Scientist: The surface this minibinder covers is a stretch of strands and a connecting loop, dotted with acidic side chains, on a bacterial putative Fe-Mo cluster-binding NifX family protein.

The target: MKIAVTYDRGNVFQHFGQTTQFKIYEVEDQHVISQDVADTNGDGHGALAGFLTRLGVKTLICGGIGAGARNALSEAGIKLYPGVEGNADEAVNSLLSGSLQFDPETQCSHHHEGGEDHDCGHHHHGESCHD

The starting binder: LQVNYEALARIMVRANKPGKLRRATRLFMRAMRRARNNPVSPKQREIIRLVMEFARTGDKRILREIRRVLAQ

Predicted complex (target, then binder):
């Protein structure tokens, strides 16, 4: 099977519709047997879902993603793991081991969620509730 | 394209059914053909040589040699 990651210089890229690359992993028997970087045409999320379908991708790991892109991927039958940060290869290994941290709650009209809030670390003086 | 020849060979030598062994062998040969112009290490070249000989002959004793190379 094939797993794609929105990709930039080793890491999961944070904006699905703006990704210029995917890293494509072919997996057999829970092992990555090959990997390759595929350049996109820079088109919007509908064209990207078609691009992934033509590559035979069944699973996508990404960072932030909007409702339109989520719908296009669902219509293409692509399983989605959004809200992922960090090293792309490590994200794939975590997915295969069942330990991947991702945020399924990214939905229509929301800001990018998950790790970005935690990256702020420290708020202005008494302001703290963002749940 | 980057092929993990050691992972493919491990799938082959761990296959516990003839059908799984045939599938793993086909996957190896396909990946090798797709990456035929890419450089390979001496270890990878030896693995490729042994898998090609296995695919041609069906000699299961070659699987033992593949295991030996993987352990190095």

How do they meet?

Colleague: The structures and all changes in binding come from computation, with nothing measured. The binder's short strand pairs with the target's I33 and Q35 through backbone hydrogen bonds, while its first two helices cover the target's E26, E28, D29, H31 and I33. Each variant is compared with the reference, the best design so far.

Scientist: What do the binder replacements L1Q and L27E do?

Colleague: The variant comes out far behind in the prediction, with no reliable placement on the target. Originally, N-terminal L1 lies against the target's D36 and makes a backbone hydrogen bond to it, while L27, in helix 2, rests on the target's E28. Glutamate may repel E28, but either replacement could be responsible.

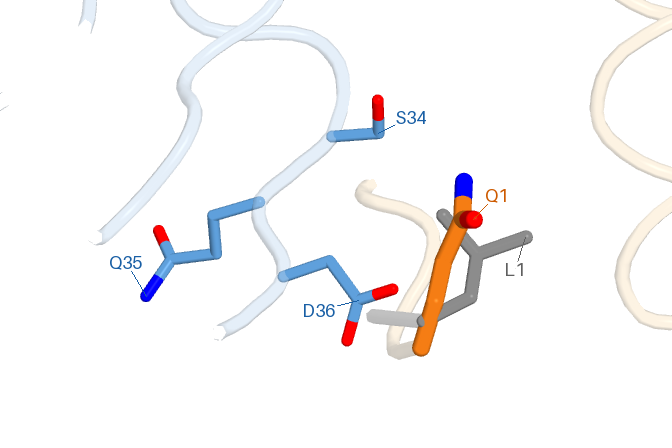
L1Q, overlaid on the earlier pose, with the old side chain gray, the new one orange and the target's S34, Q35 and D36 blue. These views use one predicted model apiece and draw its polar contacts as dashes; some don't hold up in repeat predictions, and the text doesn't count them.

Scientist: And L1R alone?

Colleague: It is a far poorer predicted binder, and its position is uncertain. Arginine might seem a natural partner for the target's D36, but leucine's fit apparently matters more than an opposite charge.

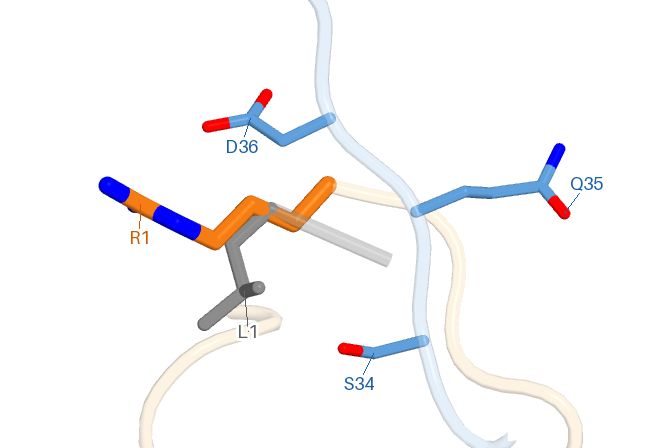
L1R beside the target's S34, Q35 and D36.

Scientist: What about A31L, in helix 2?

Colleague: That comes out ahead in the prediction and becomes the reference. Alanine has no lasting contact, whereas leucine reaches the target's I33 and S34, probably burying more nonpolar surface. The binder's K20 also gains a salt bridge to the target's D29, while the binder's R34 loses its bridge to E26.

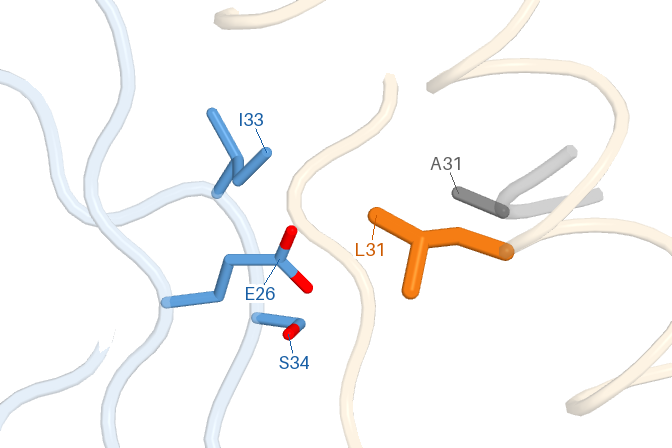
A31L with the target's E26, I33 and S34.

Scientist: How does L1F with L31N fare?

Colleague: It is a poorer predicted binder. Phenylalanine keeps the contacts with the target's D36 and adds S34, but asparagine only grazes the target's I33 and S34. The binder's K20 loses its salt bridge, though its R34 gains one with D36. Lost packing at position 31 is a plausible cause, but it isn't isolated.

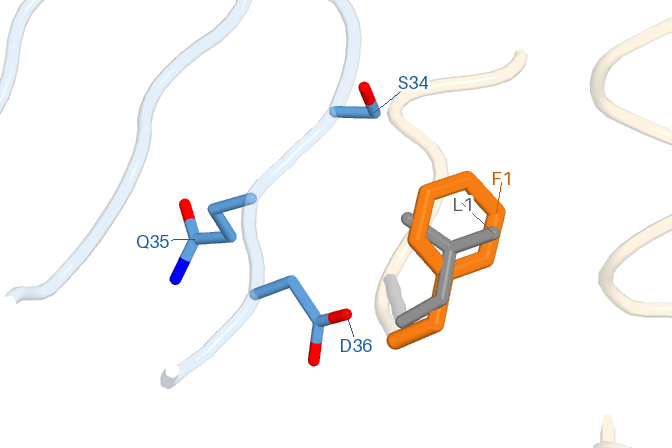
L1F next to the target's S34, Q35 and D36.

Scientist: And N4S together with R14Y?

Colleague: This is a better predicted binder, so both replacements carry forward. In the strand, serine keeps asparagine's backbone hydrogen bond and packing with the target's I33. Position 14, in helix 1, has no persistent target contact either way. The binder's K20 now also leans on the target's D29, but the contacts don't clearly explain the gain.

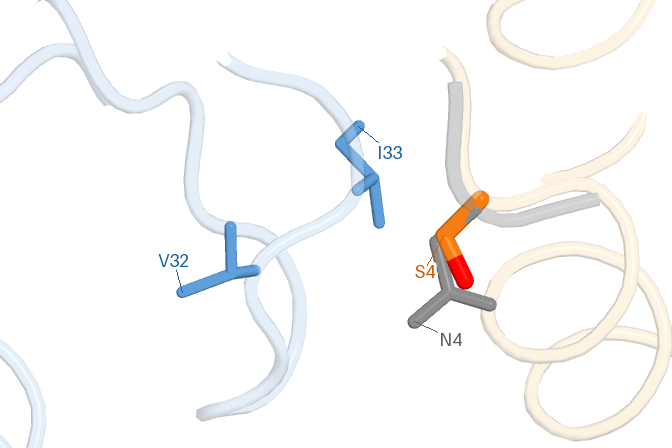
N4S alongside the target's V32 and I33.

Scientist: What happens with Q2N and I11L?

Colleague: The prediction puts them far behind. Strand position 2 keeps its backbone bond to the target's Q35 and adds packing there. In helix 1, I11 touches the target's E28, D29 and H31, but leucine misses H31, and the binder's K20 lets go of D29. Isoleucine's branching may suit this spot, though Q2N could contribute.

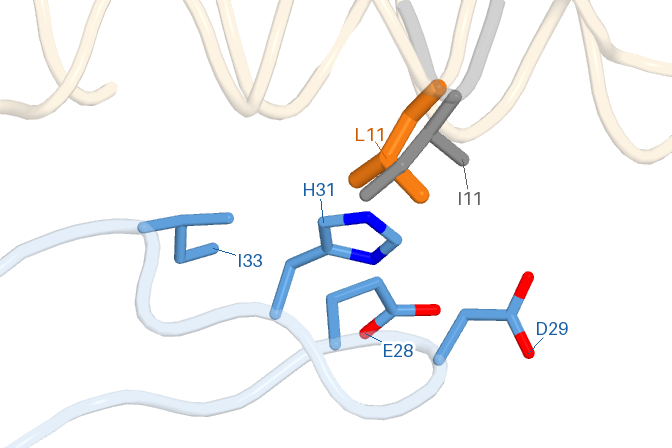
I11L among the target's E28, D29, H31 and I33.

Scientist: What about L1Q with I11K?

Colleague: That gives a much poorer predicted binder, with no dependable bound arrangement. Nonpolar side chains that rest on the target's D36 and around its D29 loop both turn polar, which may cost packing at either end of the site.

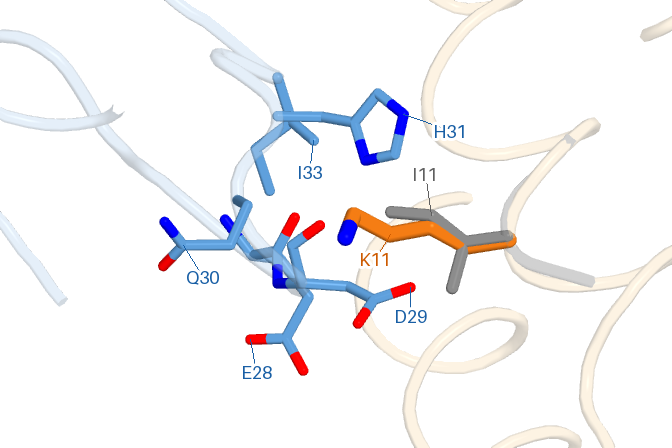
I11K, overlaid on the earlier pose, near the target's E28, D29, Q30, H31 and I33.

Scientist: And L1K with Q2Y?

Colleague: This variant falls far behind in the prediction and cannot be placed with confidence. Both replacements sit where the reference hydrogen-bonds to the target's Q35 and D36. Lysine may share arginine's difficulty at position 1, but tyrosine's part is unknown.

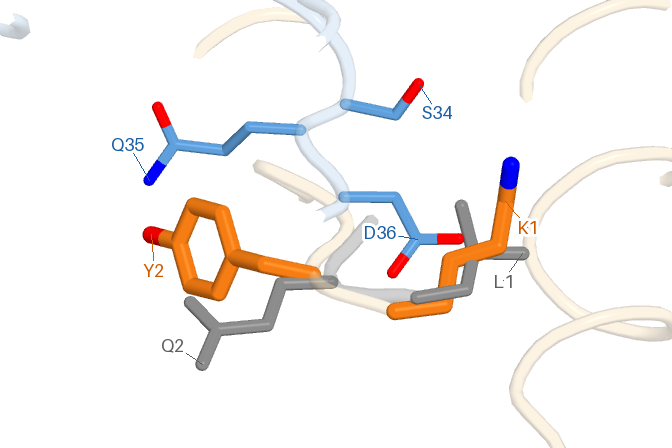
L1K and Q2Y by the target's S34, Q35 and D36.

Scientist: In helix 2, what do K20E and R23Y do?

Colleague: They make a far poorer predicted binder, without a settled position. In the reference, K20 and R23 form salt bridges with the target's D29 and E28, respectively. Removing both positive charges and adding a negative one probably spoils the match to this acidic patch.

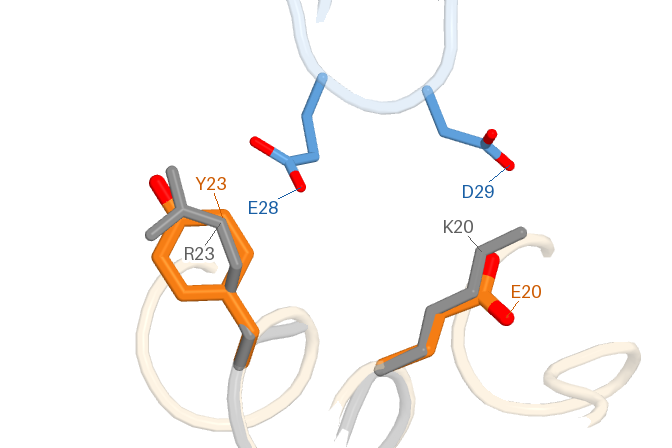
K20E and R23Y, overlaid on the earlier pose, with the target's E28 and D29.

Scientist: How about R23H by itself?

Colleague: It comes out behind in the prediction. Histidine hydrogen-bonds to the target's E28, replacing arginine's salt bridge and packing, while the binder's L27 picks up the target's I33. A shorter, mostly neutral side chain seems only a partial substitute.

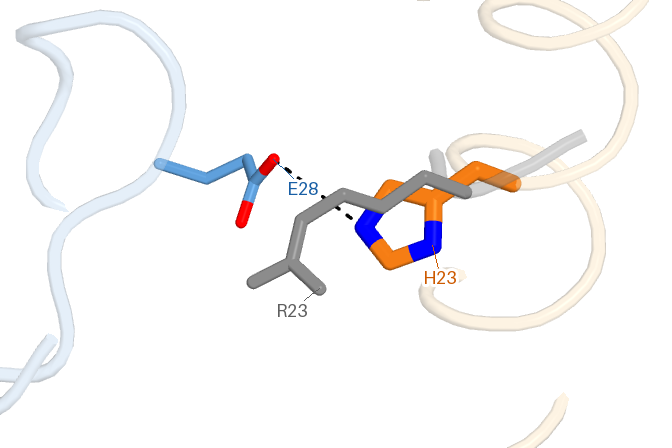
R23H facing the target's E28.

Scientist: What does L1A do?

Colleague: The result is a much poorer predicted binder. Alanine only brushes the target's Q35 and D36, and the backbone bond to D36 is gone, although the binder's Q2 adds a hydrogen bond to Q35. Leucine's bulk may help hold the terminus in place.

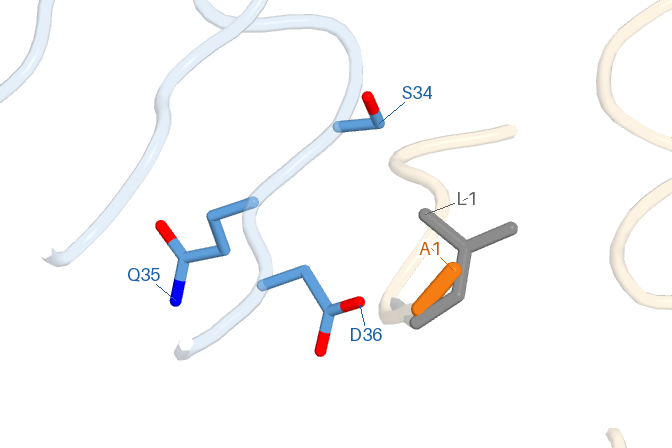
L1A near the target's S34, Q35 and D36.

Scientist: And L8D combined with L27F?

Colleague: The pair lands far behind in the prediction, with no trustworthy pose. L8, in helix 1, normally covers the target's I33, where burying a charged aspartate is likely costly. Phenylalanine might also crowd the target's E28.

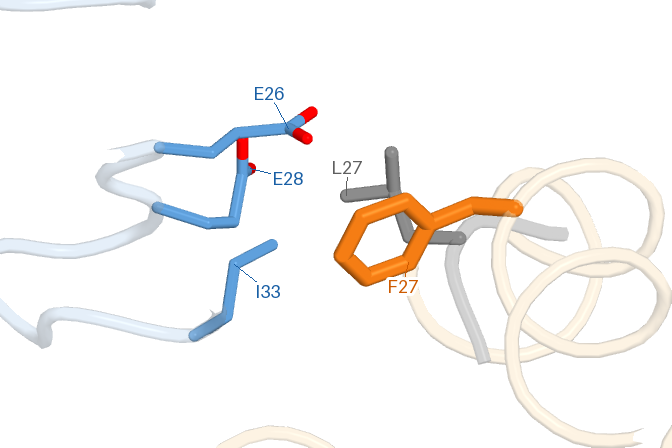
L27F, overlaid on the earlier pose, with the target's E26, E28 and I33.

Scientist: What about V51A and R67E?

Colleague: They come out ahead in the prediction, and both join the reference. These positions, in helices 3 and 4, make no sustained contact with the target before or after. An effect on the binder's own fold is possible, but the interface offers no explanation.

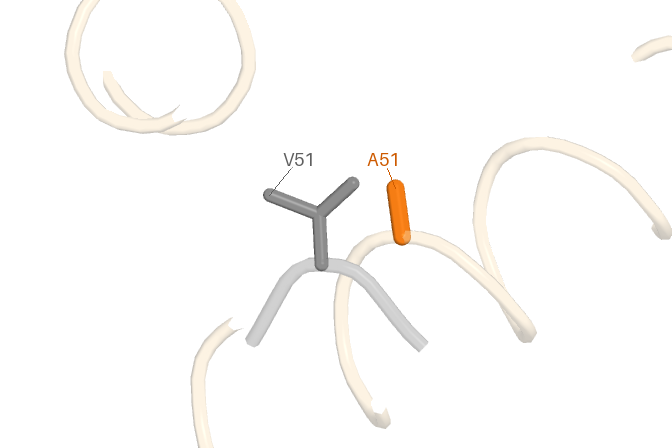
V51A, with no target residue close enough to draw.

Scientist: How do I11L and R23L do together?

Colleague: The variant is a far poorer predicted binder whose placement is unresolved. Leucine cannot reproduce R23's salt bridge to the target's E28, and I11L may again disturb the fit against the target's H31. Their shares can't be separated.

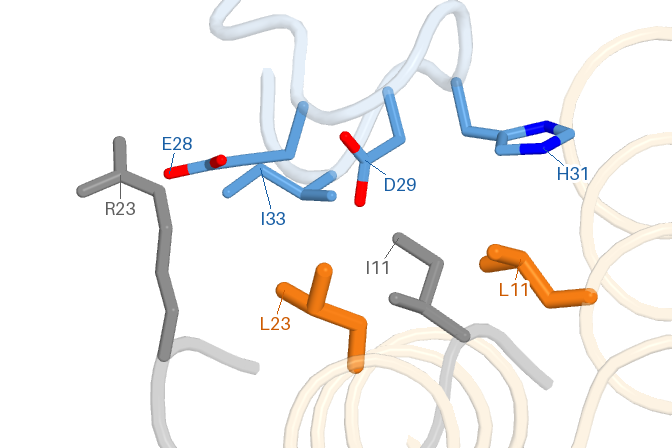
I11L and R23L with the target's E28, D29, H31 and I33.

Scientist: And Q2K with L27N?

Colleague: It is about level in the prediction, so the reference stays. Lysine preserves the backbone bond to the target's Q35 and lies against it. L27, by now touching the target's E28 and I33, gives way to an asparagine that hydrogen-bonds to E28. The binder's R23 loses its packing there but keeps its salt bridge. Gains and losses may cancel.

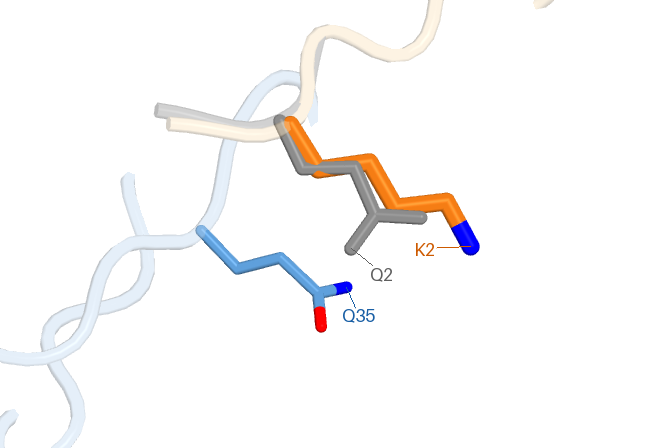
Q2K beside the target's Q35.

Scientist: What does L1Q do on its own?

Colleague: It comes out far behind in the prediction. Glutamine still touches the target's D36 but loses the backbone bond, and a new hydrogen bond from the binder's Q2 to the target's Q35 apparently doesn't compensate. This replacement could thus account for much of the loss in the earlier pairs containing it.

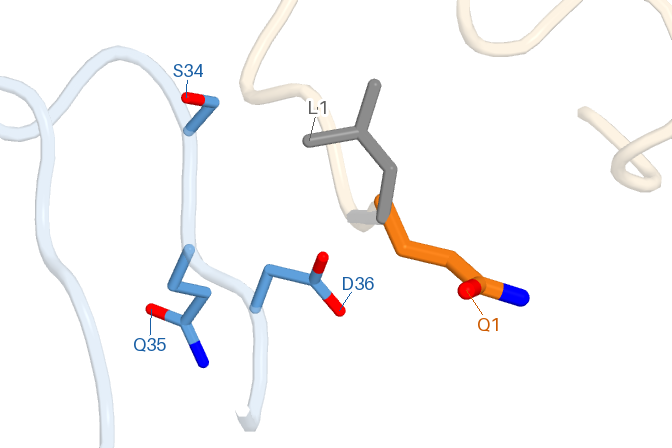
L1Q with the target's S34, Q35 and D36.

Scientist: And R23A?

Colleague: That is a much poorer predicted binder. Alanine gives up both the salt bridge and the packing with the target's E28. The binder's K20 and L31 also lose packing against the target's D29 and S34, respectively, suggesting that arginine helps seat the whole helix.

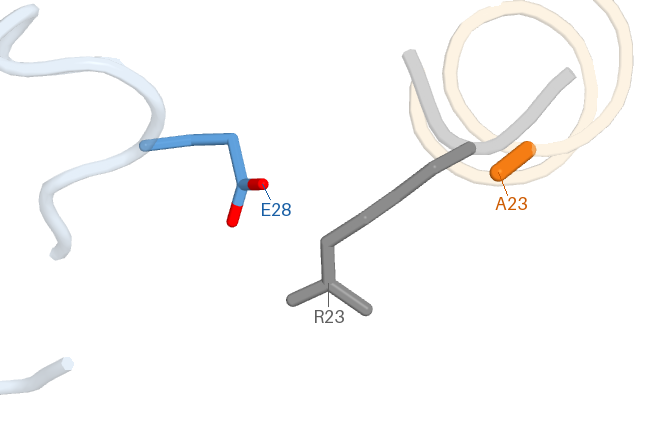
R23A opposite the target's E28.

Scientist: What about V3F, in the strand?

Colleague: The prediction leaves it far behind, with no clear binding position. Valine makes only glancing contact with the target's I33 and S34, so lost contacts explain little. A bulky ring may not fit beside the paired strands.

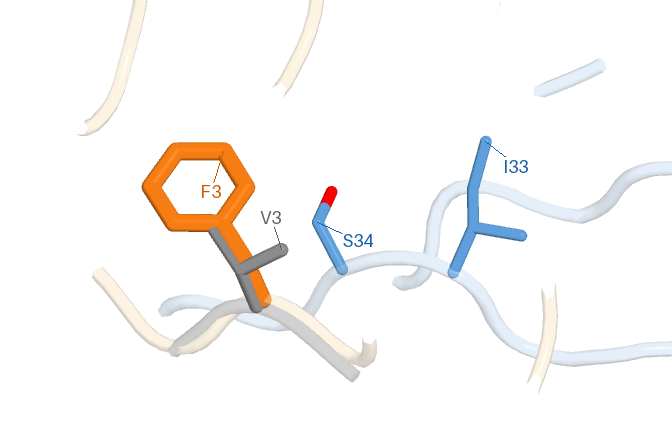
V3F near the target's I33 and S34.

Scientist: And K20E alone?

Colleague: It too is a far poorer predicted binder. Lysine's salt bridge and packing with the target's D29 disappear, and glutamate finds no stable partner, consistent with charge repulsion. The binder's R23 also loses packing with the target's E28, though its Q2 gains a hydrogen bond to Q35.

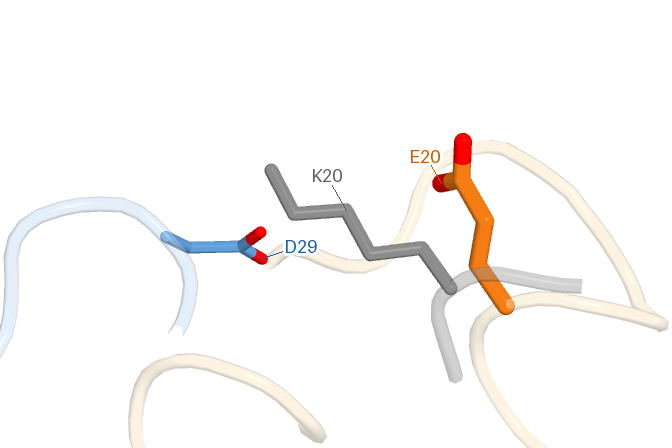
K20E by the target's D29.

Scientist: Which design is best overall?

Colleague: The one carrying N4S, R14Y, A31L, V51A and R67E. It is a far better predicted binder than the start, with a confidently modelled interface.

Its sequence: LQVSYEALARIMVYANKPGKLRRATRLFMRLMRRARNNPVSPKQREIIRLAMEFARTGDKRILREIERVLAQ

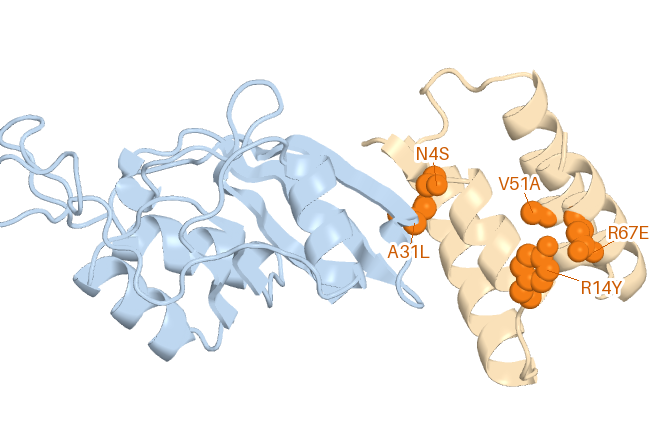
The whole final complex, with the target pale blue, the binder pale orange and side chains that differ from the start as orange spheres.

Scientist: So what does this target want from a binder?

Colleague: The predictions favor a short strand whose backbone pairs with the target's Q35 and I33 through binder positions 2 and 4, where some side-chain variation is tolerated. They favor leucine at position 1 against the target's D36, and compact valine at 3. On the helices, they favor nonpolar L8 and L31 over the target's I33, and I11 against the target's E28, D29 and H31, though the evidence for positions 8 and 11 comes only from paired replacements. Long, positive K20 and R23 suit the target's D29 and E28, while binder position 27 seems able to trade packing for a hydrogen bond.

They disfavor small, polar or charged side chains at position 1, a bulky ring at 3, a short or neutral residue at 23, and negative charge facing the acidic patch. Even on this acidic surface, the favored binder places its positive charges selectively and keeps well-fitting nonpolar side chains around them.